Side-chain substitutions in a minibinder against MJ1679

A tryptophan, one helical turn from a tyrosine, formed an aromatic landmark in the modelled binding site on MJ1679, an uncharacterized protein from Methanocaldococcus jannaschii.

Target sequence: MIEEEITLKIPKSIVNQIDELIKEGYFSSRDEFVRYAVRESLTEIAISKKMSREECKKIWEEYKIRKKDIKIDEKEIEELLDEVDKEWKKWKKLKLK

Starting minibinder sequence: SEADEAQKRSTTRKLMDLKARARAIEAFLNSNEELSEEIKAEIRSIFARLLAMAIRLFQAIAQTPPGEQGELIKAFNKIYDKFAANSDELLAEQ

Here is the predicted structure of the unmutated complex.
């Protein structure tokens, strides 16, 4: 892994907000938060730049004419999200063994 | 409307981002030597089910009249956010 070091000065009030998120368990460190925020920003910019309006319209129309009878129950979605959360924690716990 | 078209683009871009993230995850797992094959299979299952649901939701949205898409888009965004957060966490271990 090739990494470069970046040094940042961030307002204390913002650092305090990051620290509260860490305390609440959303992130494990300030570094983790910053890495997440950078990736999220780069993803949003890259998505906006790499998909032209015409490409989006083409993909949308391809799905619009697809197979009908798509049934999605809100309960099914919430069950999937709950299952994924449990399984995510499980494999991370097994990794530590 | 302009707002409807912007929402279609945003949702479409998110779907394609999920597919790109799925490719990055597969490359990571294929090259990773620290995780057991059993754990890799668990990770693959998680992302495959999230992607499959996102695709089903996207199809449902595209086949639903614009004024009626709101709850489906909200559900799609929940799946997108879960996928993206888990993928970011996984790939940050590099």
């Amino acid at each position: 892994m090739i990494e470069e070091e970046i040094t940042l000065k961030i307002p204390k009030s913002i650092v305090n907000q990051i620290d509260e998120l860490i305390k609440e368990g959303y992130f494990s460190s300030r570094d983790e938060f910053v890495r997440y925020a950078v990736r999220e920003s780069l993803t949003e910019i890259a998505i906006s730049k790499k998909m032209s309006r015409e490409e989006c319209k083409k993909i949308w129309e391809e799905y619009k004419i697809r197979k009908k009878d798509i049934k999605i129950d809100e309960k099914e979605i919430e069950e999937l999200l709950d299952e994924v959360d449990k399984e995510w924690k499980k494999w991370k716990k097994l990794k530590l063994k | 409307s302009e707002a409807d078209e912007a929402q279609k683009r945003s949702t479409t871009r998110k779907l394609m981002d999920l597919k790109a993230r799925a490719r990055a995850i597969e490359a990571f797992l294929n090259s990773n030597e620290e995780l057991s094959e059993e754990i890799k299979a668990e990770i693959r299952s998680i992302f495959a089910r999230l992607l499959a649901m996102a695709i089903r939701l996207f199809q449902a949205i595209a086949q639903t009249p614009p004024g009626e898409q709101g709850e489906l888009i909200k559900a799609f965004n929940k799946i997108y956010d879960k996928f993206a957060a888990n993928s970011d966490e996984l790939l940050a271990e590099q």

All structures and all gains or losses in binding described here were computed, and none was checked by experiment.

That aromatic pair, target Trp60 and Tyr63, met the first two of the 94-residue binder's three helices. The second and third helices lay along a target helix bearing acidic residues, aliphatic side chains, Trp88 and Trp91. Each candidate was made from, and compared with, the baseline, meaning the best binder so far.

Histidine in place of Arg49, with lysine in place of Ile61, made predicted binding far weaker. Arg49 had formed salt bridges with target Glu83 and Glu87, whereas histidine only grazed target Leu80. Position 61 left target Trp60 for Glu40 as the binder shifted. Either the lost charge pairing or the lost nonpolar packing could have been responsible.

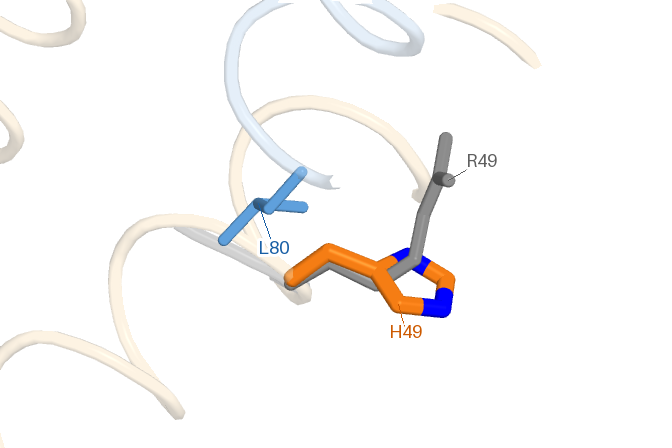
Histidine (orange) in place of Arg49 (gray) near target Leu80 (blue), with the old binder overlaid on the new pose. The close-ups each come from a single predicted structure, whose polar contacts are dashed; the description keeps to bonds found in a majority of the models.

Methionine in place of Lys8 and valine in place of Gln94 left predicted binding about the same. Methionine kept the contact with target Trp60 and added Cys56 and Lys57, while the terminal valine hardly reached the target. The extra packing brought no evident benefit, and neither substitution was kept.

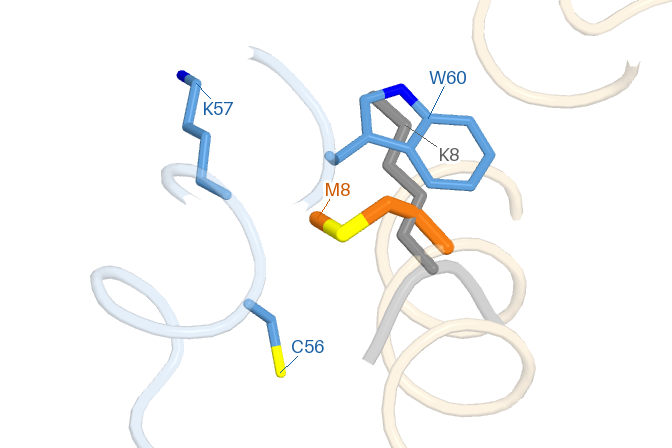
Methionine in place of Lys8, with target Cys56, Lys57 and Trp60.

A candidate with methionine in place of Thr12 and leucine in place of Asn86 was level with the baseline by the score and was set aside. Position 12 retained target Ile59 but lost Cys56, and leucine rested against target Trp88 as asparagine had.

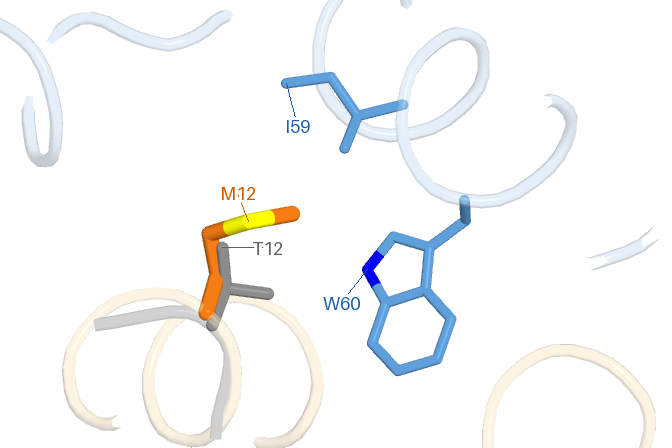
Methionine in place of Thr12, with target Ile59 and Trp60.

Tyrosine in place of Lys19, together with phenylalanine in place of Leu35, was computed to be unfavorable. Lys19 had hydrogen-bonded to target Tyr63; in an altered pose, the new tyrosine met target Glu24 and Tyr26 instead. Phenylalanine kept target Lys95 and added Trp91, which apparently did not offset the rearrangement.

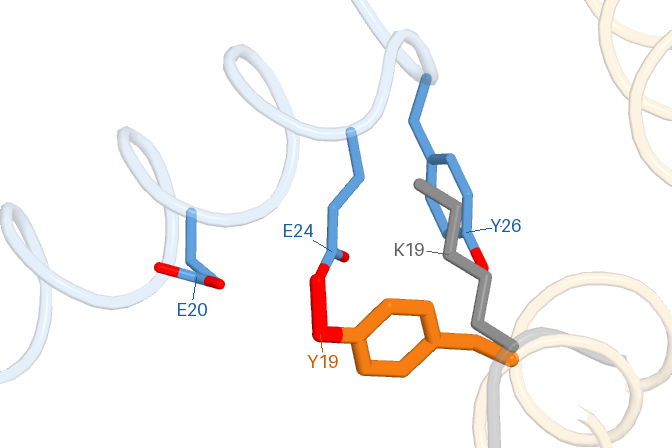
Tyrosine in place of Lys19, with target Glu20, Glu24 and Tyr26.

Isoleucine in place of Lys82 and tryptophan in place of Leu91 produced no appreciable predicted change and were not retained. Isoleucine still touched target Leu81 but gave up Val84 and the salt bridge to Asp85, suggesting that this bridge was dispensable. Position 91 had no lasting target contact with either side chain.

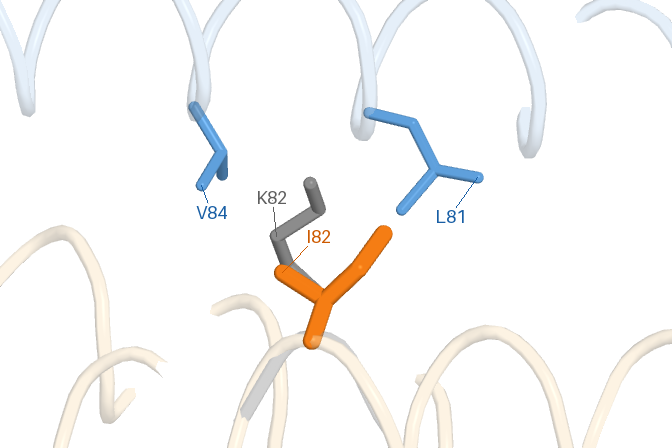
Isoleucine in place of Lys82, with target Leu81 and Val84.

Lysine in place of Phe58, with histidine in place of Asn86, gave a predicted loss. The phenylalanine ring had lain against target Trp60 and Tyr63. The binder now sat differently, with lysine reaching target Tyr36 and Glu40, while histidine stayed on target Trp88. Lost aromatic packing was the likelier cause, though it was not isolated.

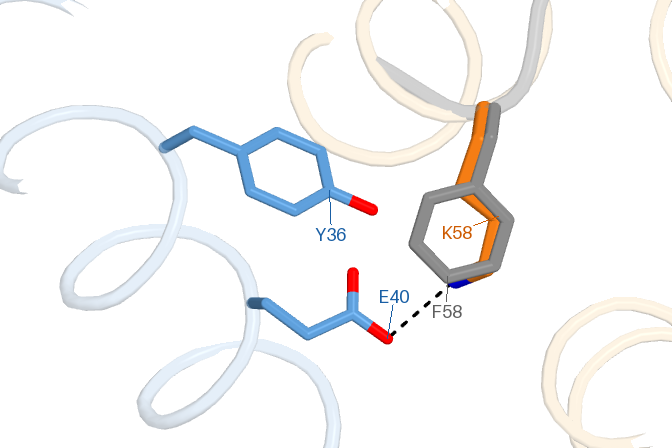
Lysine in place of Phe58, with target Tyr36 and Glu40.

With glutamate in place of Lys8 and arginine in place of Lys78, predicted binding was slightly stronger. Glutamate still lay on target Trp60, and arginine preserved the salt bridge to target Glu78 and the packing on Leu81. These unchanged partners did not explain the gain, although binder Arg13 acquired a hydrogen bond to the backbone of target Lys49. Both substitutions entered the baseline.

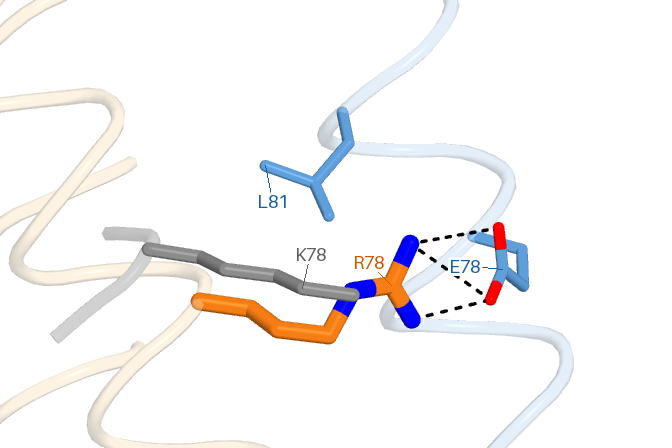
Arginine in place of Lys78, with target Glu78 and Leu81.

Tryptophan in place of Thr12 and histidine in place of Lys82 brought a large predicted loss. Threonine had fitted against target Cys56 and Ile59; tryptophan instead met target Glu40, Thr43, Ile47 and Tyr63, and neighboring binder residues changed partners. Histidine reduced the salt bridge with target Asp85 to a hydrogen bond. Since that bridge had seemed dispensable and flexible methionine had been tolerated at position 12, the rigid bulk of the indole was the more plausible problem.

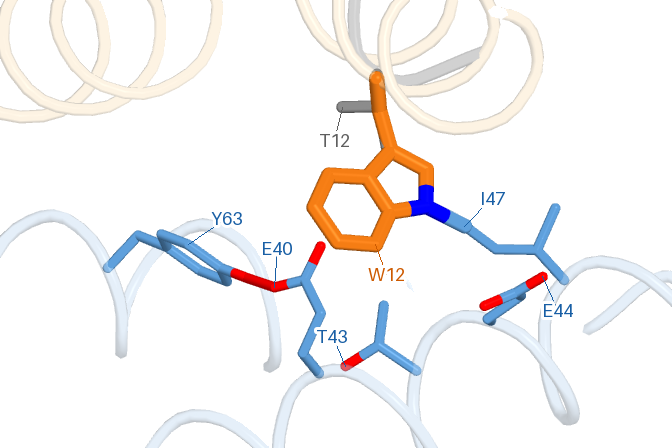
Tryptophan in place of Thr12, with target Glu40, Thr43, Glu44, Ile47 and Tyr63.

The candidate carrying alanine in place of Phe58 and histidine in place of Gln63 was inferior by the score. Alanine scarcely reached target Trp60, where the ring had covered Ile59, Trp60 and Tyr63. Histidine touched target Lys67 but lacked glutamine's hydrogen bond to the backbone of target Tyr63. The binder again moved, consistent with an anchoring role for Phe58.

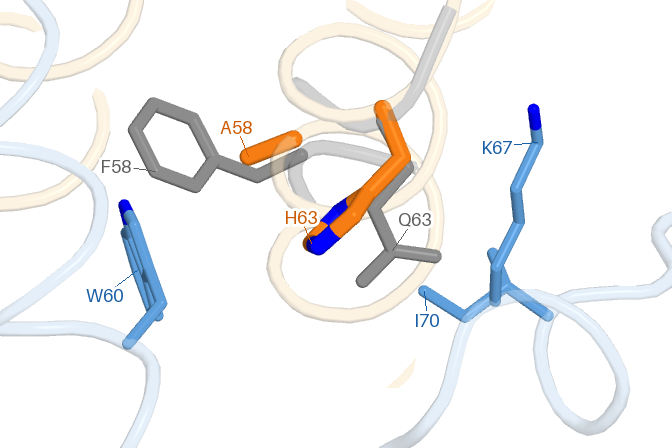
Histidine in place of Gln63 and alanine in place of Phe58, with target Trp60, Lys67 and Ile70.

Lysine in place of Ser10 and arginine in place of Glu71 were computed to be slightly favorable. Neither original residue had a steady target partner, and the new ones only brushed target Glu44 and Glu74, respectively. Binder Lys14 also gained a salt bridge to target Glu40. Added positive charge may have suited these acidic surroundings, and both substitutions were carried forward.

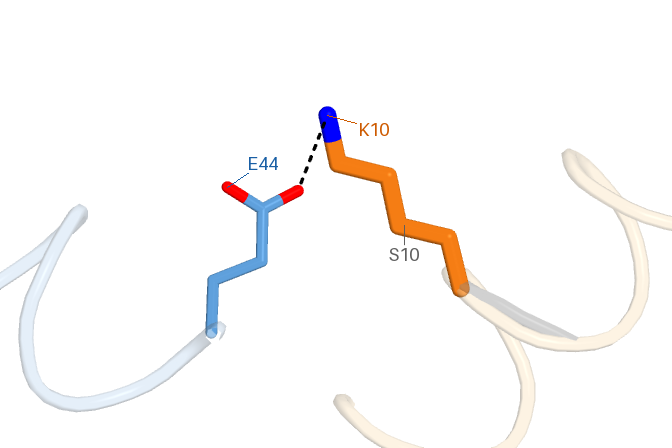
Lysine in place of Ser10, with target Glu44.

Asparagine in place of Ala75, paired with leucine in place of Glu93, was computed to be about neutral. Alanine had only skimmed target Ile77, whereas asparagine packed against it and hydrogen-bonded to target Glu74. Leucine forfeited the salt bridge to target Lys95, so the effects may have cancelled. The baseline was unchanged.

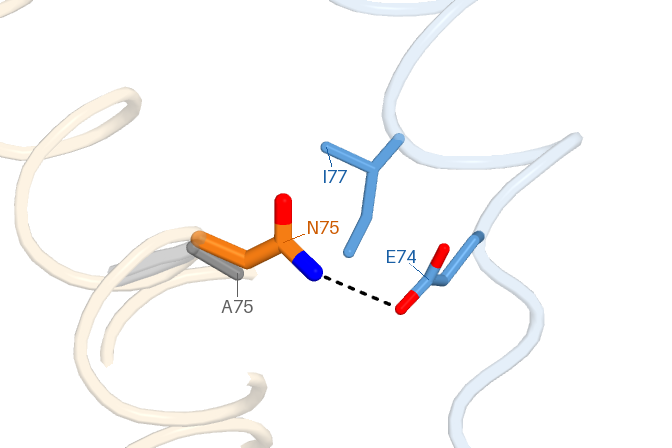
Asparagine in place of Ala75, with target Glu74 and Ile77.

Glutamate in place of Ile55, again with asparagine in place of Ala75, yielded a predicted gain. Asparagine repeated its contacts with target Glu74 and Ile77, while position 55 remained at the fringe of target Tyr63. Asparagine may have helped once binder Glu93 was left intact, but a contribution from Glu55 could not be excluded. This candidate became the baseline.

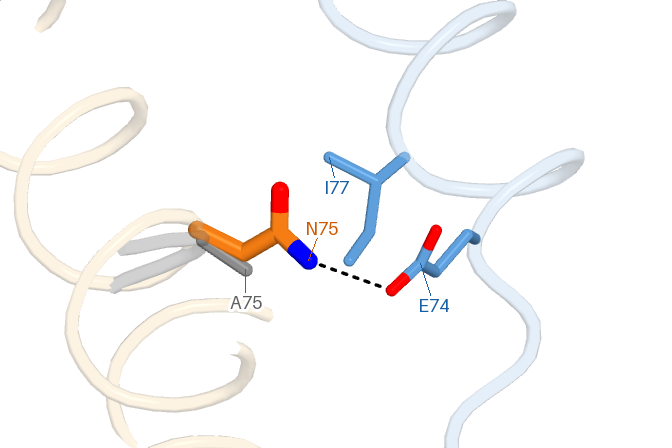
Asparagine in place of Ala75 in this candidate, with target Glu74 and Ile77.

Tyrosine in place of Met16 and leucine in place of Glu89 made little difference to predicted binding and were not adopted. Tyrosine took over methionine's packing on target Met51 and Ile59. Leucine stayed against target Trp88 but lost the hydrogen bond to it and the salt bridge to target Lys92, with no evident net cost.

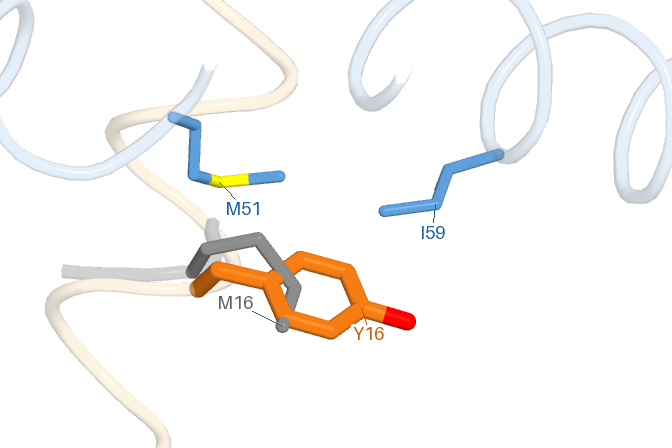
Tyrosine in place of Met16, with target Met51 and Ile59.

With valine in place of Glu8 and glutamate in place of Arg56, predicted binding was weaker. Valine kept target Trp60, like every residue tried at position 8. Arg56 had paired with target Glu76 and donated a hydrogen bond to the backbone of target Lys71; glutamate merely rested on target Ile72. Charge reversal near an acidic residue was the probable cause.

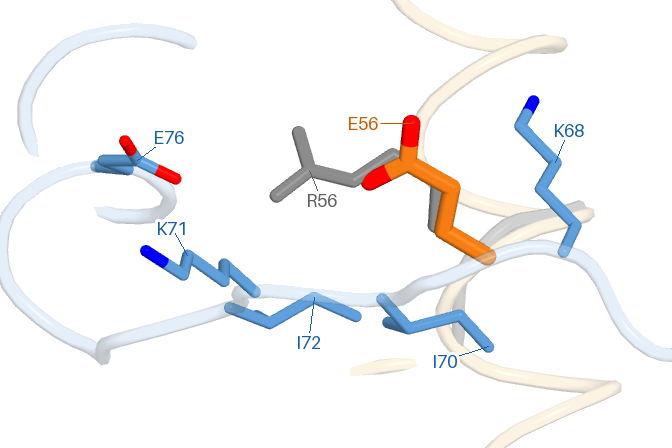
Glutamate in place of Arg56, with target Lys68, Ile70, Lys71, Ile72 and Glu76.

Isoleucine in place of Arg13 and tryptophan in place of Ile43 roughly matched the baseline by the score and were dropped. Isoleucine lost arginine's hydrogen bond to the backbone of target Met51 but still touched target Ser48 and Cys56. At position 43, the larger side chain simply met the same partner, target Trp91.

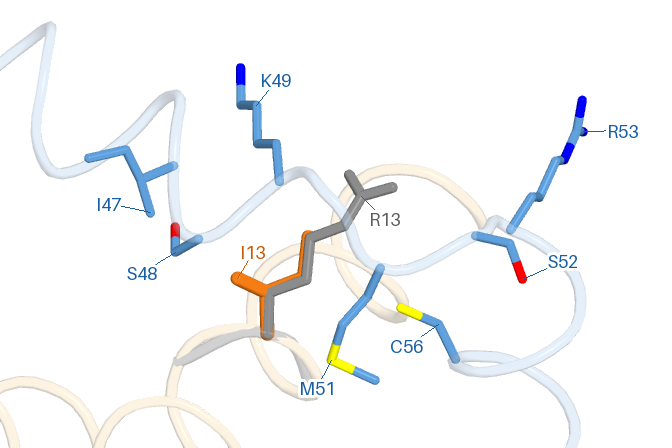
Isoleucine in place of Arg13, with target Ile47, Ser48, Lys49, Met51, Ser52, Arg53 and Cys56.

Methionine in place of Asn86 and arginine in place of Glu89 were computed to be unfavorable. Methionine spread from target Trp88 onto Val84 and Trp91, while binder Ile39 and Ile46 lost target Trp91 and Trp88, respectively. Arginine gave up glutamate's polar contacts with target Trp88 and Lys92. Leucine had done the same without a net penalty, so repulsion from target Lys92 or crowding by methionine was a better explanation.

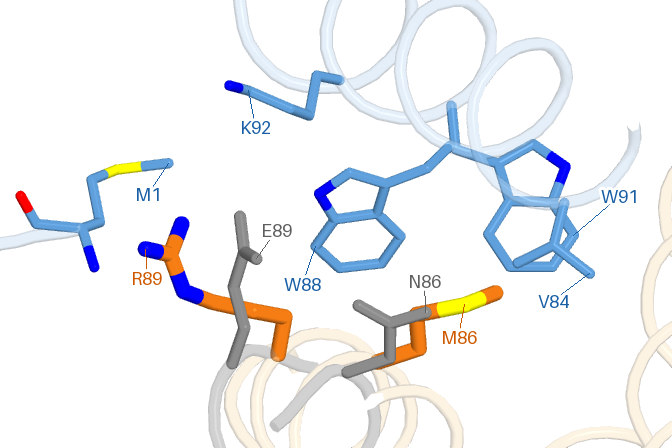
Methionine in place of Asn86 and arginine in place of Glu89, with target Met1, Val84, Trp88, Trp91 and Lys92.

The best design overall carried Glu8, Lys10, Glu55, Arg71, Asn75 and Arg78. It was far superior to the start by the score, and its interface was predicted with confidence.

Final sequence: SEADEAQERKTTRKLMDLKARARAIEAFLNSNEELSEEIKAEIRSIFARLLAMAERLFQAIAQTPPGEQGRLIKNFNRIYDKFAANSDELLAEQ

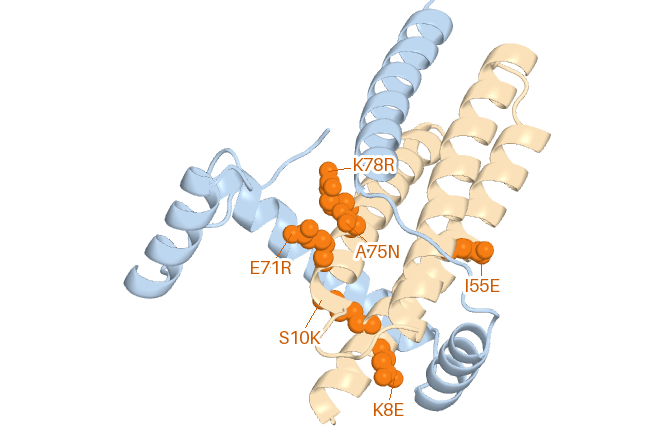
The final complex, with the target pale blue, the binder pale orange and side chains that differ from the start as orange spheres.

The predictions favored a binder that preserved the nonpolar face of its second helix: aromatic Phe58 against target Trp60 and Tyr63, Ile61 beside it, and Ile39, Ile43, Ile46, Phe47, Leu50, Met53 and Leu57 along the target from Ile72 to Leu94. Most of these were never varied, so their role was inferred from contacts.

Around that face, they favored complementary charges and hydrogen bonds: binder Arg49 toward target Glu83 and Glu87, Arg56 toward target Glu76, Arg78 toward target Glu78, and Arg71 and Asn75 toward target Glu74. Enlarging nonpolar side chains gave no predicted gain. Because substitutions came in pairs, individual blame remained uncertain, but the predictions argued against removing the ring at binder position 58, losing the positive charge at 49 or 56, introducing one at 61 or 89, or placing a bulky aromatic residue at 12 or 19.